# Reading a nanobody's interface with a polyketide cyclase

Our target was a polyketide cyclase: MWTYEHSIETDAAPEAIWGLWADVPNWGDWNADIANIRISGPFEAGAEIVMTPAGDDPVHLLVAETAVNELFVDEARFDGLLLRTTHRLDQGESLRTQVTYRMEITGTGADEVGPQIGPAITGDWPDTMAALVQLAQAR

Our starting binder was this nanobody, numbered sequentially like the target: EVQLVESGGGLVQPGRSLTLSCAASGFTTKIDSVGWYRQAPGKQRELVAAINKYGAIYADSVKGRFTISRDNAKNSIYLQMNSLRPEDTALYYCAALKLSEQKRYWGQGTQVTVSS

Here is the predicted structure of the unmutated complex.
């Protein structure tokens, strides 16, 4: 298994961040690498997201789980591996919102393939998460 | 049509050096990672080295002896193998990983034999 996690705190309410997550067609407002993006229906389990990074082929994501104002999970597959990304909102003792992104790559060969592809997927998370919370704070 | 073609294998004495090359063609969009794997007789295929936009990754058994490099203008990947040992004897494969296609491409392999 390969894993990576990044967390950031914000004064924005969980509902403000959820609103940006659920507004999939506009993820480019806080993620500059997205050239095109669409979702096959409501932002809930079973929906398919097709996201095209600038200058690259489309990536297909399955929305695996949602809990309004708390969590959403997407999944992608690679060569028999499962790439599972959990996006979570928590209010800790500080009463600020903690936003956590966590990736887990599982399956046969995950220890070997994970270091090759995981950093490419998660490397911009500090910047995109900072942009997300900044946009949420302005609403 | 996507192809990966390895070259540069051969018979070498222990302690000598060898450079493997891999020519990639037919890729129309980016490759997320390129690397070298090896398979000795009776053993599983193992990662030797890989390179992506964040840097290079090496198996512990080759660190300090092998260097992977990439020439994007030539669509070529190189493995410089120094201080070769008999246990480095294997069939060496070039591989390319593409996330968008959800798969890994393989070359046909080039044999490296380290023997007196």
């Amino acid at each position: 298994m390969w894993t990576y996690e990044h967390s950031i705190e914000t004064d924005a309410a969980p509902e403000a961040i959820w609103g940006l997550w659920a507004d999939v067609p506009n993820w480019g407002d806080w993620n500059a690498d997205i050239a095109n993006i669409r979702i096959s229906g409501p932002f809930e389990a079973g929906a398919e997201i097709v996201m095209t990074p600038a200058g690259d082929d489309p990536v297909h994501l399955l929305v695996a789980e949602t809990a309004v104002n708390e969590l959403f999970v997407d999944e992608a597959r690679f060569d028999g591996l499962l790439l599972r990304t959990t996006h979570r909102l928590d209010q800790g003792e500080s009463l600020r919102t903690q936003v956590t992104y966590r990736m887990e790559i599982t399956g046969t060969g995950a220890d070997e393939v994970g270091p090759q592809i995981g950093p490419a997927i998660t490397g911009d998370w500090p910047d995109t998460m900072a942009a997300l919370v900044q946009l949420a704070q302005a609403r | 049509e996507v192809q990966l073609v390895e070259s540069g294998g051969g018979l070498v004495q222990p302690g000598r050096s060898l450079t493997l090359s891999c020519a990639a063609s037919g890729f129309t969009t980016k490759i997320d990672s390129v690397g070298w794997y090896r398979q000795a007789p009776g053993k599983q295929r193992e990662l030797v080295a890989a390179i992506n936009k964040y840097g290079a990754i090496y198996a512990d058994s080759v660190k300090g002896r092998f260097t992977i490099s990439r020439d994007n203008a030539k669509n070529s990947i190189y493995l410089q193998m120094n201080s070769l040992r008999p246990e480095d004897t294997a069939l060496y494969y070039c591989a390319a990983l593409k996330l968008s296609e959800q798969k890994r491409y393989w070359g046909q392999g080039t044999q490296v034999t380290v023997s007196s």

Every structure and outcome here was computed rather than measured.

## Trial 1: Leu99Met

If you made Leu99Met in this binder, predicted binding went down against the start, our first reference. In the binder's CDR3 loop, Leu99 had rested on the target's hydrophobic Phe78, Ile117 and Ile121. Methionine gave no reliable pose, perhaps because its flexible chain fitted that patch less snugly.

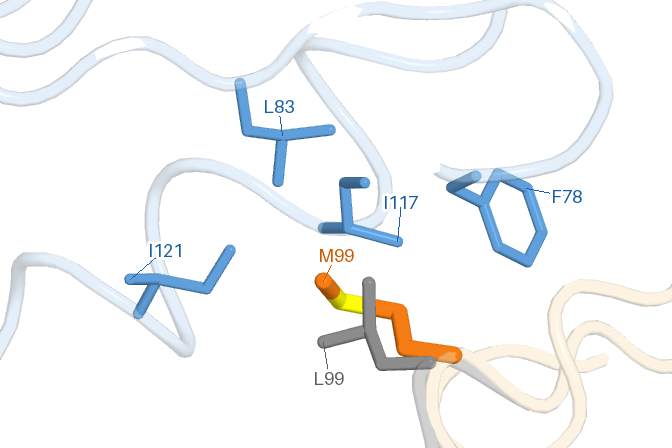
Leu99Met, old side chain gray and new orange, with target Phe78, Ile117 and Ile121 in blue. The close-ups each come from a single predicted structure, whose polar contacts are dashed; the text follows the consensus of the predictions, so the two can differ.

## Trial 2: Leu99Val + Arg104Lys

Next came Leu99Val + Arg104Lys, predicted to be far looser than the reference. Valine shortened the side chain facing the hydrophobic patch, while lysine replaced an arginine salt-bridged to target Asp79 and Glu112. Without a dependable pose, neither could be singled out.

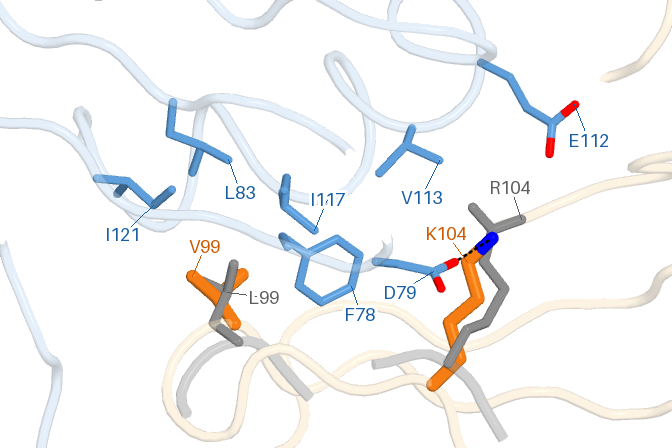
Leu99Val + Arg104Lys near target Phe78, Asp79, Glu112 and Ile121.

## Trial 3: Ile57Gln

Ile57Gln was evaluated, and this binder was predicted to bind far more strongly, becoming the reference. In CDR2, isoleucine had touched target Pro115 and Gln116; glutamine lay against Pro119 instead.

The binder's framework gained contacts, Tyr37 with target Val113 and Gln116, and Arg45 with Glu112, while binder Thr29 left target Asp57. The polar side chain may have let the whole nanobody settle differently.

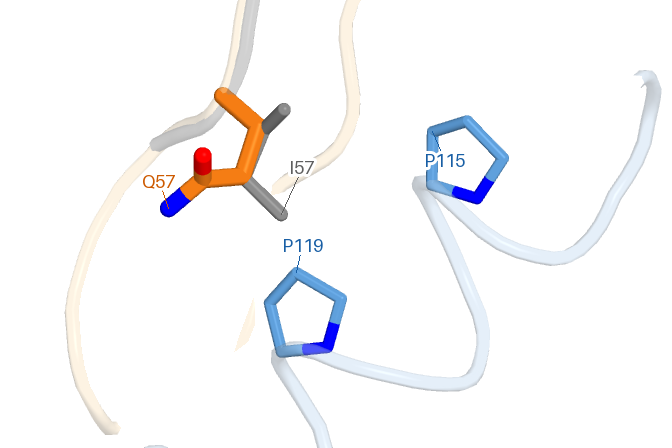
Ile57Gln near target Pro115 and Pro119, with the old binder laid onto the new pose.

## Trial 4: Thr29Ser

For Thr29Ser, computed binding was essentially unaltered, and the reference stayed. In CDR1, threonine had touched and hydrogen-bonded to target Asp56, whereas serine found no lasting partner. That contact apparently mattered little.

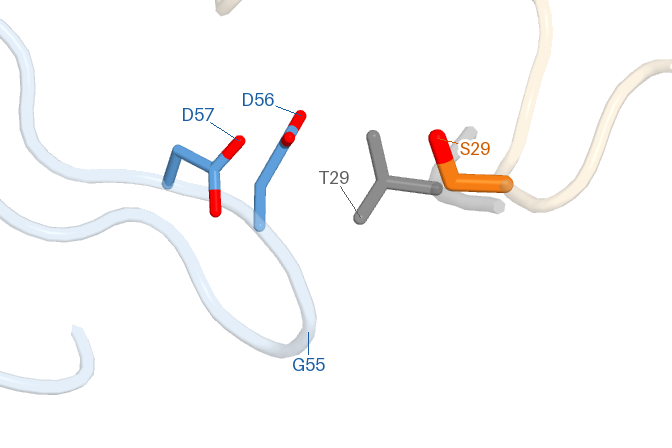
Thr29Ser beside target Gly55, Asp56 and Asp57.

## Trial 5: Asn52Lys + Leu99Phe

What Asn52Lys + Leu99Phe did, basically, was reduce predicted binding. Lysine kept asparagine's contact with target Ala120 and added Pro119; phenylalanine added target Ile117 and Ala120 to Phe78 and Ile121. But binder Ser33 and Ala50 stopped packing against target Gln116, so the extra bulk may have disturbed the fit nearby.

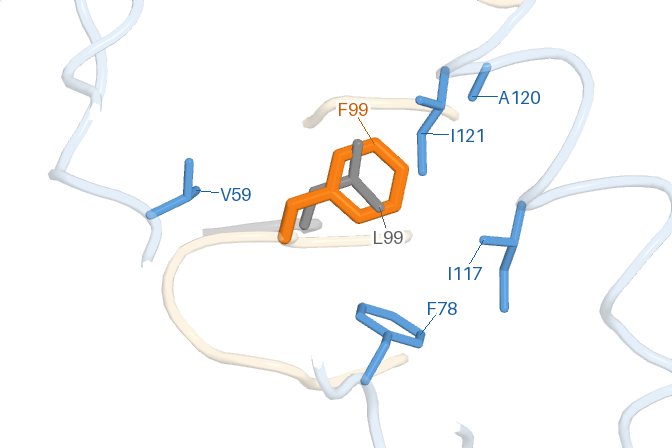
Leu99Phe among target Phe78, Ile117, Ala120 and Ile121.

## Trial 6: Lys30Asn + Ser33His

With Lys30Asn + Ser33His in place, the modelled binder appeared to fall far short of the reference, with no trustworthy pose. In CDR1, Lys30 had touched target Asp56, and Ser33 had hydrogen-bonded to target Gln116. Histidine may have crowded that glutamine, or the lost positive charge may have mattered.

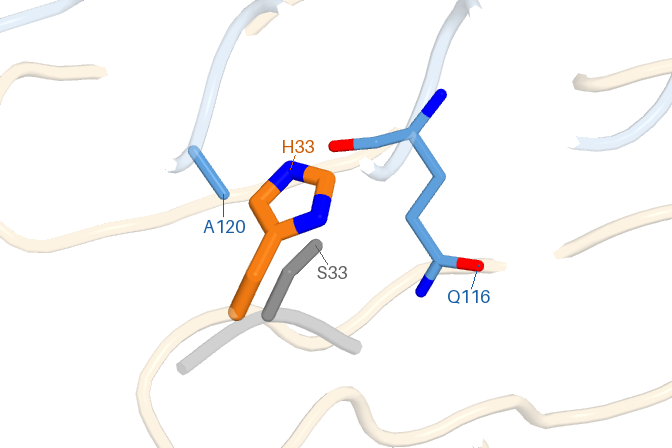
Ser33His beside target Gln116 and Ala120.

## Trial 7: Val34Asn + Asn52Ile

If you made Val34Asn + Asn52Ile, predicted binding dropped sharply, and the pose became uncertain. Binder Val34 had only grazed target Gln116, while Asn52 had leaned on target Ala120. Those light contacts did not explain so large a loss.

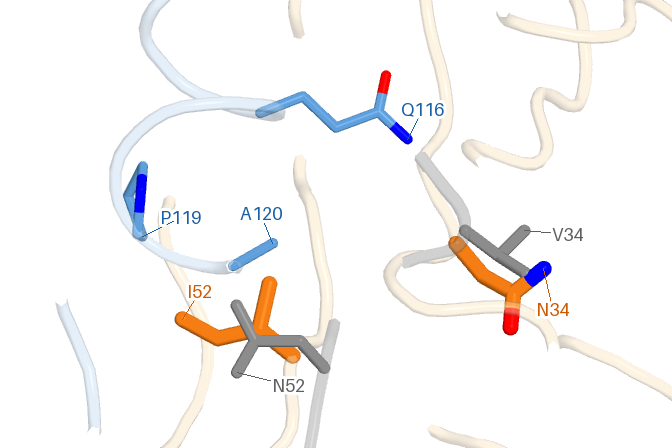
Val34Asn + Asn52Ile laid onto the earlier pose, near target Gln116, Pro119 and Ala120.

## Trial 8: Tyr54Phe

Then came Tyr54Phe, in the predictions probably indistinguishable from the reference, which kept its tyrosine. Both rings lay against target Gly123 and Asp124, suggesting that this CDR2 position had little need of the hydroxyl.

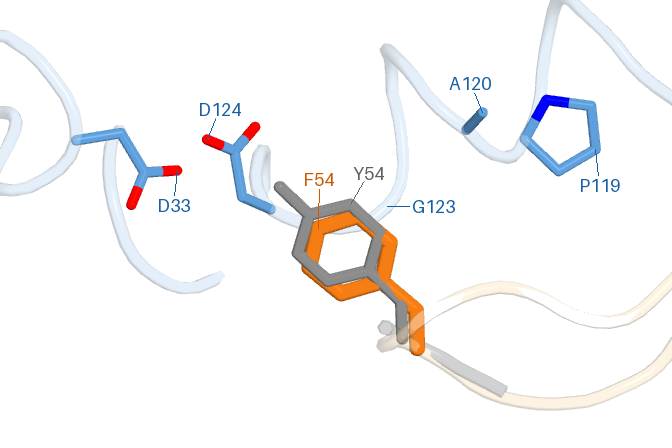
Tyr54Phe beside target Ala120, Gly123 and Asp124.

## Trial 9: Gln57Ile + Gln102Glu

Gln57Ile + Gln102Glu was evaluated, and predicted binding was far weaker than the reference's. Isoleucine returned to target Pro115 and Gln116, and the framework contacts gained in trial 3 vanished.

In CDR3, Gln102 had touched target Phe78 and hydrogen-bonded to Arg77's backbone; glutamate touched Arg77 and paired backbones with Asp79. The reversion alone could have explained the loss, leaving glutamate's share unclear.

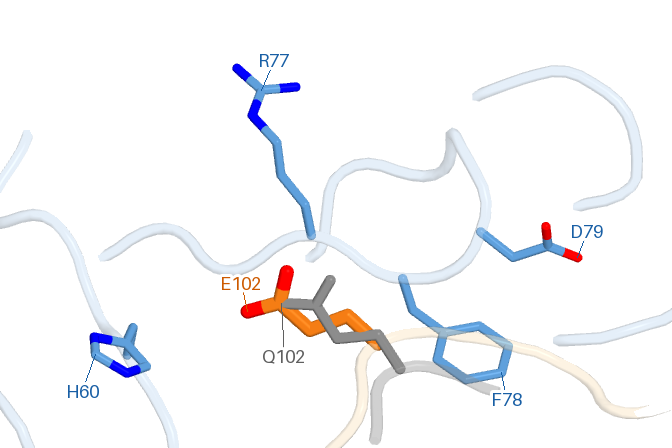
Gln102Glu near target His60, Arg77, Phe78 and Asp79.

## Trial 10: Tyr54Phe + Gln102Glu

For Tyr54Phe + Gln102Glu, computed binding was far weaker, and no convincing pose emerged. Remember that Tyr54Phe alone had changed little. Suspicion therefore fell on Gln102Glu, whose negative charge may have been unwelcome near target Asp79.

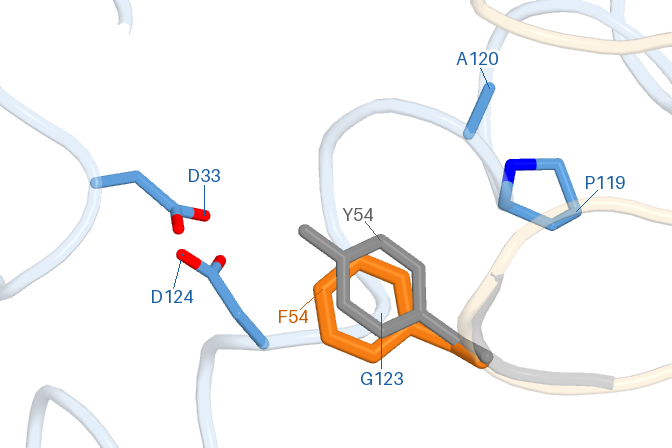
Tyr54Phe laid onto the earlier pose, near target Gly123 and Asp124.

## Trial 11: Thr29Lys + Lys53Tyr

What Thr29Lys + Lys53Tyr did was greatly reduce predicted binding, leaving the pose unresolved. Binder Thr29 had hydrogen-bonded to target Asp56, and Lys53, in CDR2, had formed a salt bridge with target Asp33. Neutral tyrosine could not supply that bridge, a plausible cause, though the longer side chain at 29 may also have interfered.

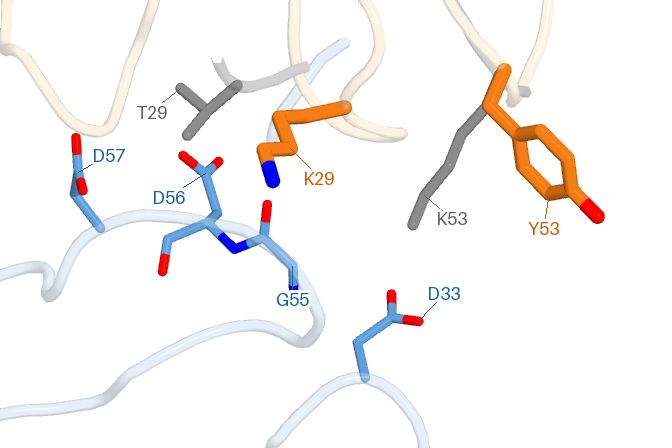
Thr29Lys + Lys53Tyr laid onto the earlier pose, near target Asp33 and Asp56.

## Trial 12: Lys53Arg + Arg104Ser

With Lys53Arg + Arg104Ser in place, the modelled binder appeared to outbind the reference, and it became the new one. Arg53 preserved the bridge to target Asp33. Ser104 exchanged arginine's salt bridge with target Asp79 for side-chain and backbone hydrogen bonds, still touching Phe78 but leaving Val113.

Elsewhere, binder Lys30 gained a salt bridge to target Asp56, and Gln57 a hydrogen bond to target Pro115's backbone. Perhaps the smaller serine let CDR3 sit closer, but the credit belonged to the pair.

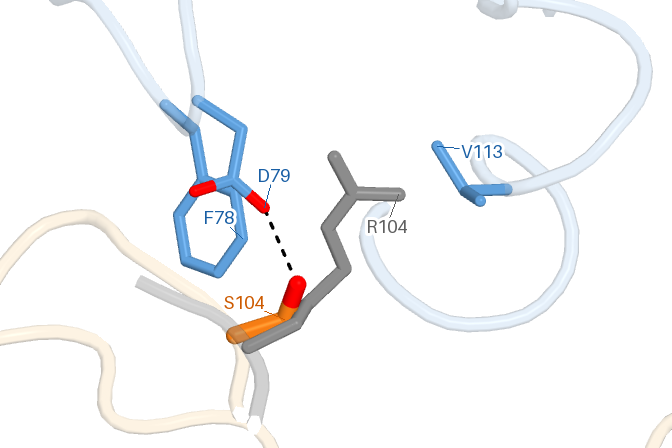
Arg104Ser beside target Phe78, Asp79 and Val113.

## Trial 13: Ser100Tyr + Lys103Ser

If you made Ser100Tyr + Lys103Ser in CDR3, predicted binding went down. Tyrosine spread over target Pro53, Asp56, Asp57 and Val59 but gave up serine's hydrogen bond to Asp56. Position 103 hardly met the target either way, although losing a positive charge near this acidic surface might have hurt.

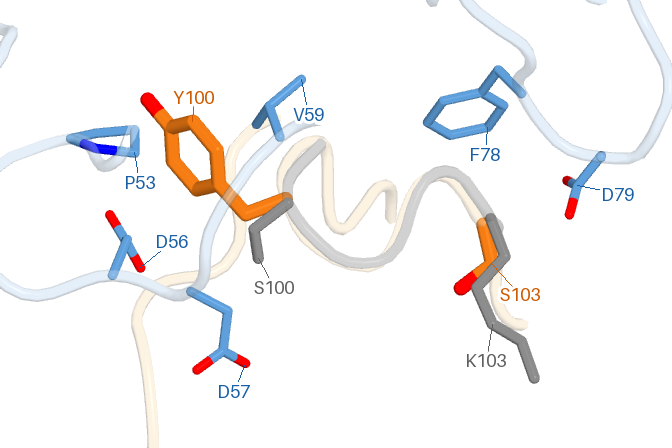
Ser100Tyr + Lys103Ser near target Asp56, Asp57, Val59 and Asp79.

## Trial 14: Gly35Gln + Gln102Trp

Next came Gly35Gln + Gln102Trp, predicted to be far looser than the reference. Tryptophan reached hydrophobic target residues, including Val59, Leu61 and Leu83, but lost the hydrogen bonds to the Arg77 and Asp79 backbones.

In CDR1, Gln35 hydrogen-bonded to target Gln116, which glycine had scarcely reached, while binder Tyr37 lost its hold there. Either larger side chain may have displaced more useful contacts.

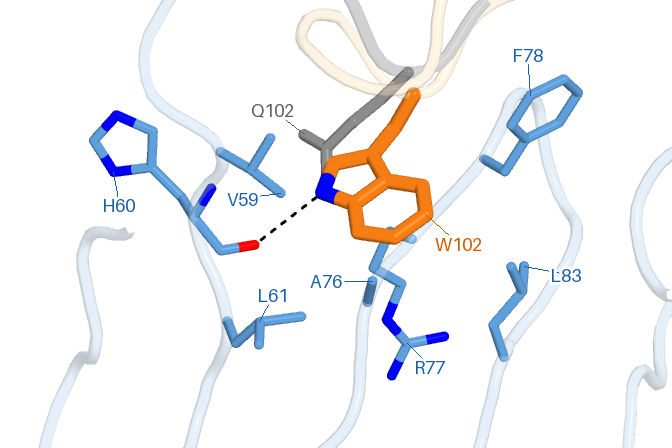
Gln102Trp among target Val59, His60, Leu61, Phe78 and Leu83.

## Trial 15: Gly35Ala

Gly35Ala was evaluated, and this binder was predicted to bind about as strongly as the reference, which stayed. The added methyl met target Gln116, while binder Ala95 lost its backbone hydrogen bond to that residue. Gains and losses may have cancelled.

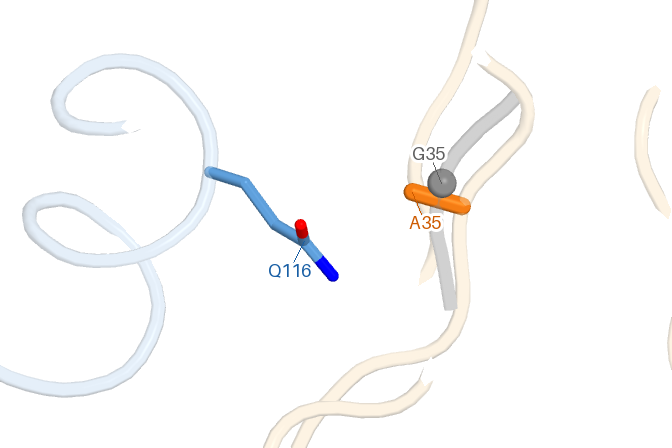
Gly35Ala beside target Gln116.

## Trial 16: Val34Phe

For Val34Phe, computed binding was about the same, and the replacement was not kept. Both residues merely brushed target Gln116, so the larger ring seemed to offer the interface little.

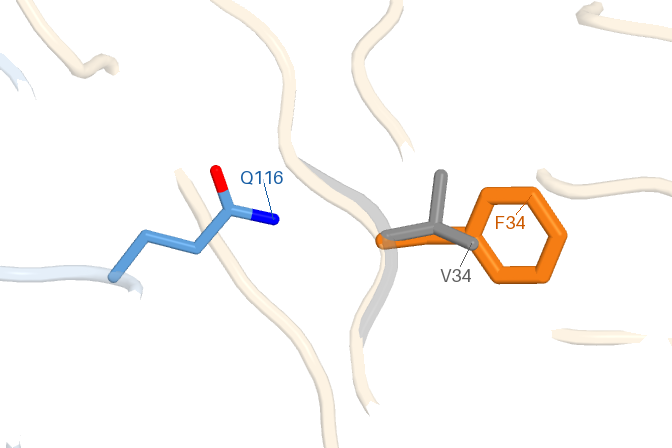
Val34Phe near target Gln116.

## What the predictions favored

The best design came from trial 12, carried Lys53Arg + Ile57Gln + Arg104Ser, and was predicted to bind far more strongly than the start, with a confidently modelled interface.

Its sequence was: EVQLVESGGGLVQPGRSLTLSCAASGFTTKIDSVGWYRQAPGKQRELVAAINRYGAQYADSVKGRFTISRDNAKNSIYLQMNSLRPEDTALYYCAALKLSEQKSYWGQGTQVTVSS

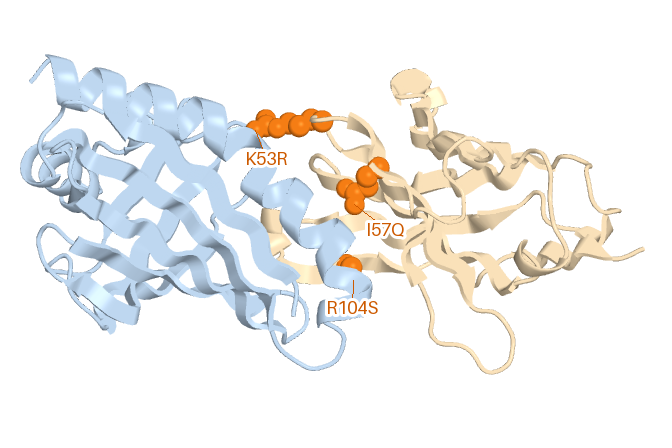
The final complex, target pale blue and binder pale orange, with side chains differing from the start as orange spheres.

So what did this target want? The predictions favored leucines at binder positions 97 and 99 against the hydrophobic patch around target Phe78. They favored glutamine at 57, the clearest single gain, with framework Tyr37, Arg45 and Leu47 along the target's helical stretch from Glu112 to Gln116.

Around that core, the best binder placed positive side chains at 30 and 98 against target Asp56, and at 53 against Asp33. It used neutral hydrogen-bonding residues at 100, 102 and 104, while either aromatic ring tried served at 54.

The predictions disfavored methionine at 99, isoleucine at 57 and probably negative charge at 102. Bulky replacements at 33, 35, 99, 100 and 102 also looked risky, though they were tried only in pairs. Added contacts at one position did not ensure stronger predicted binding when established ones were lost.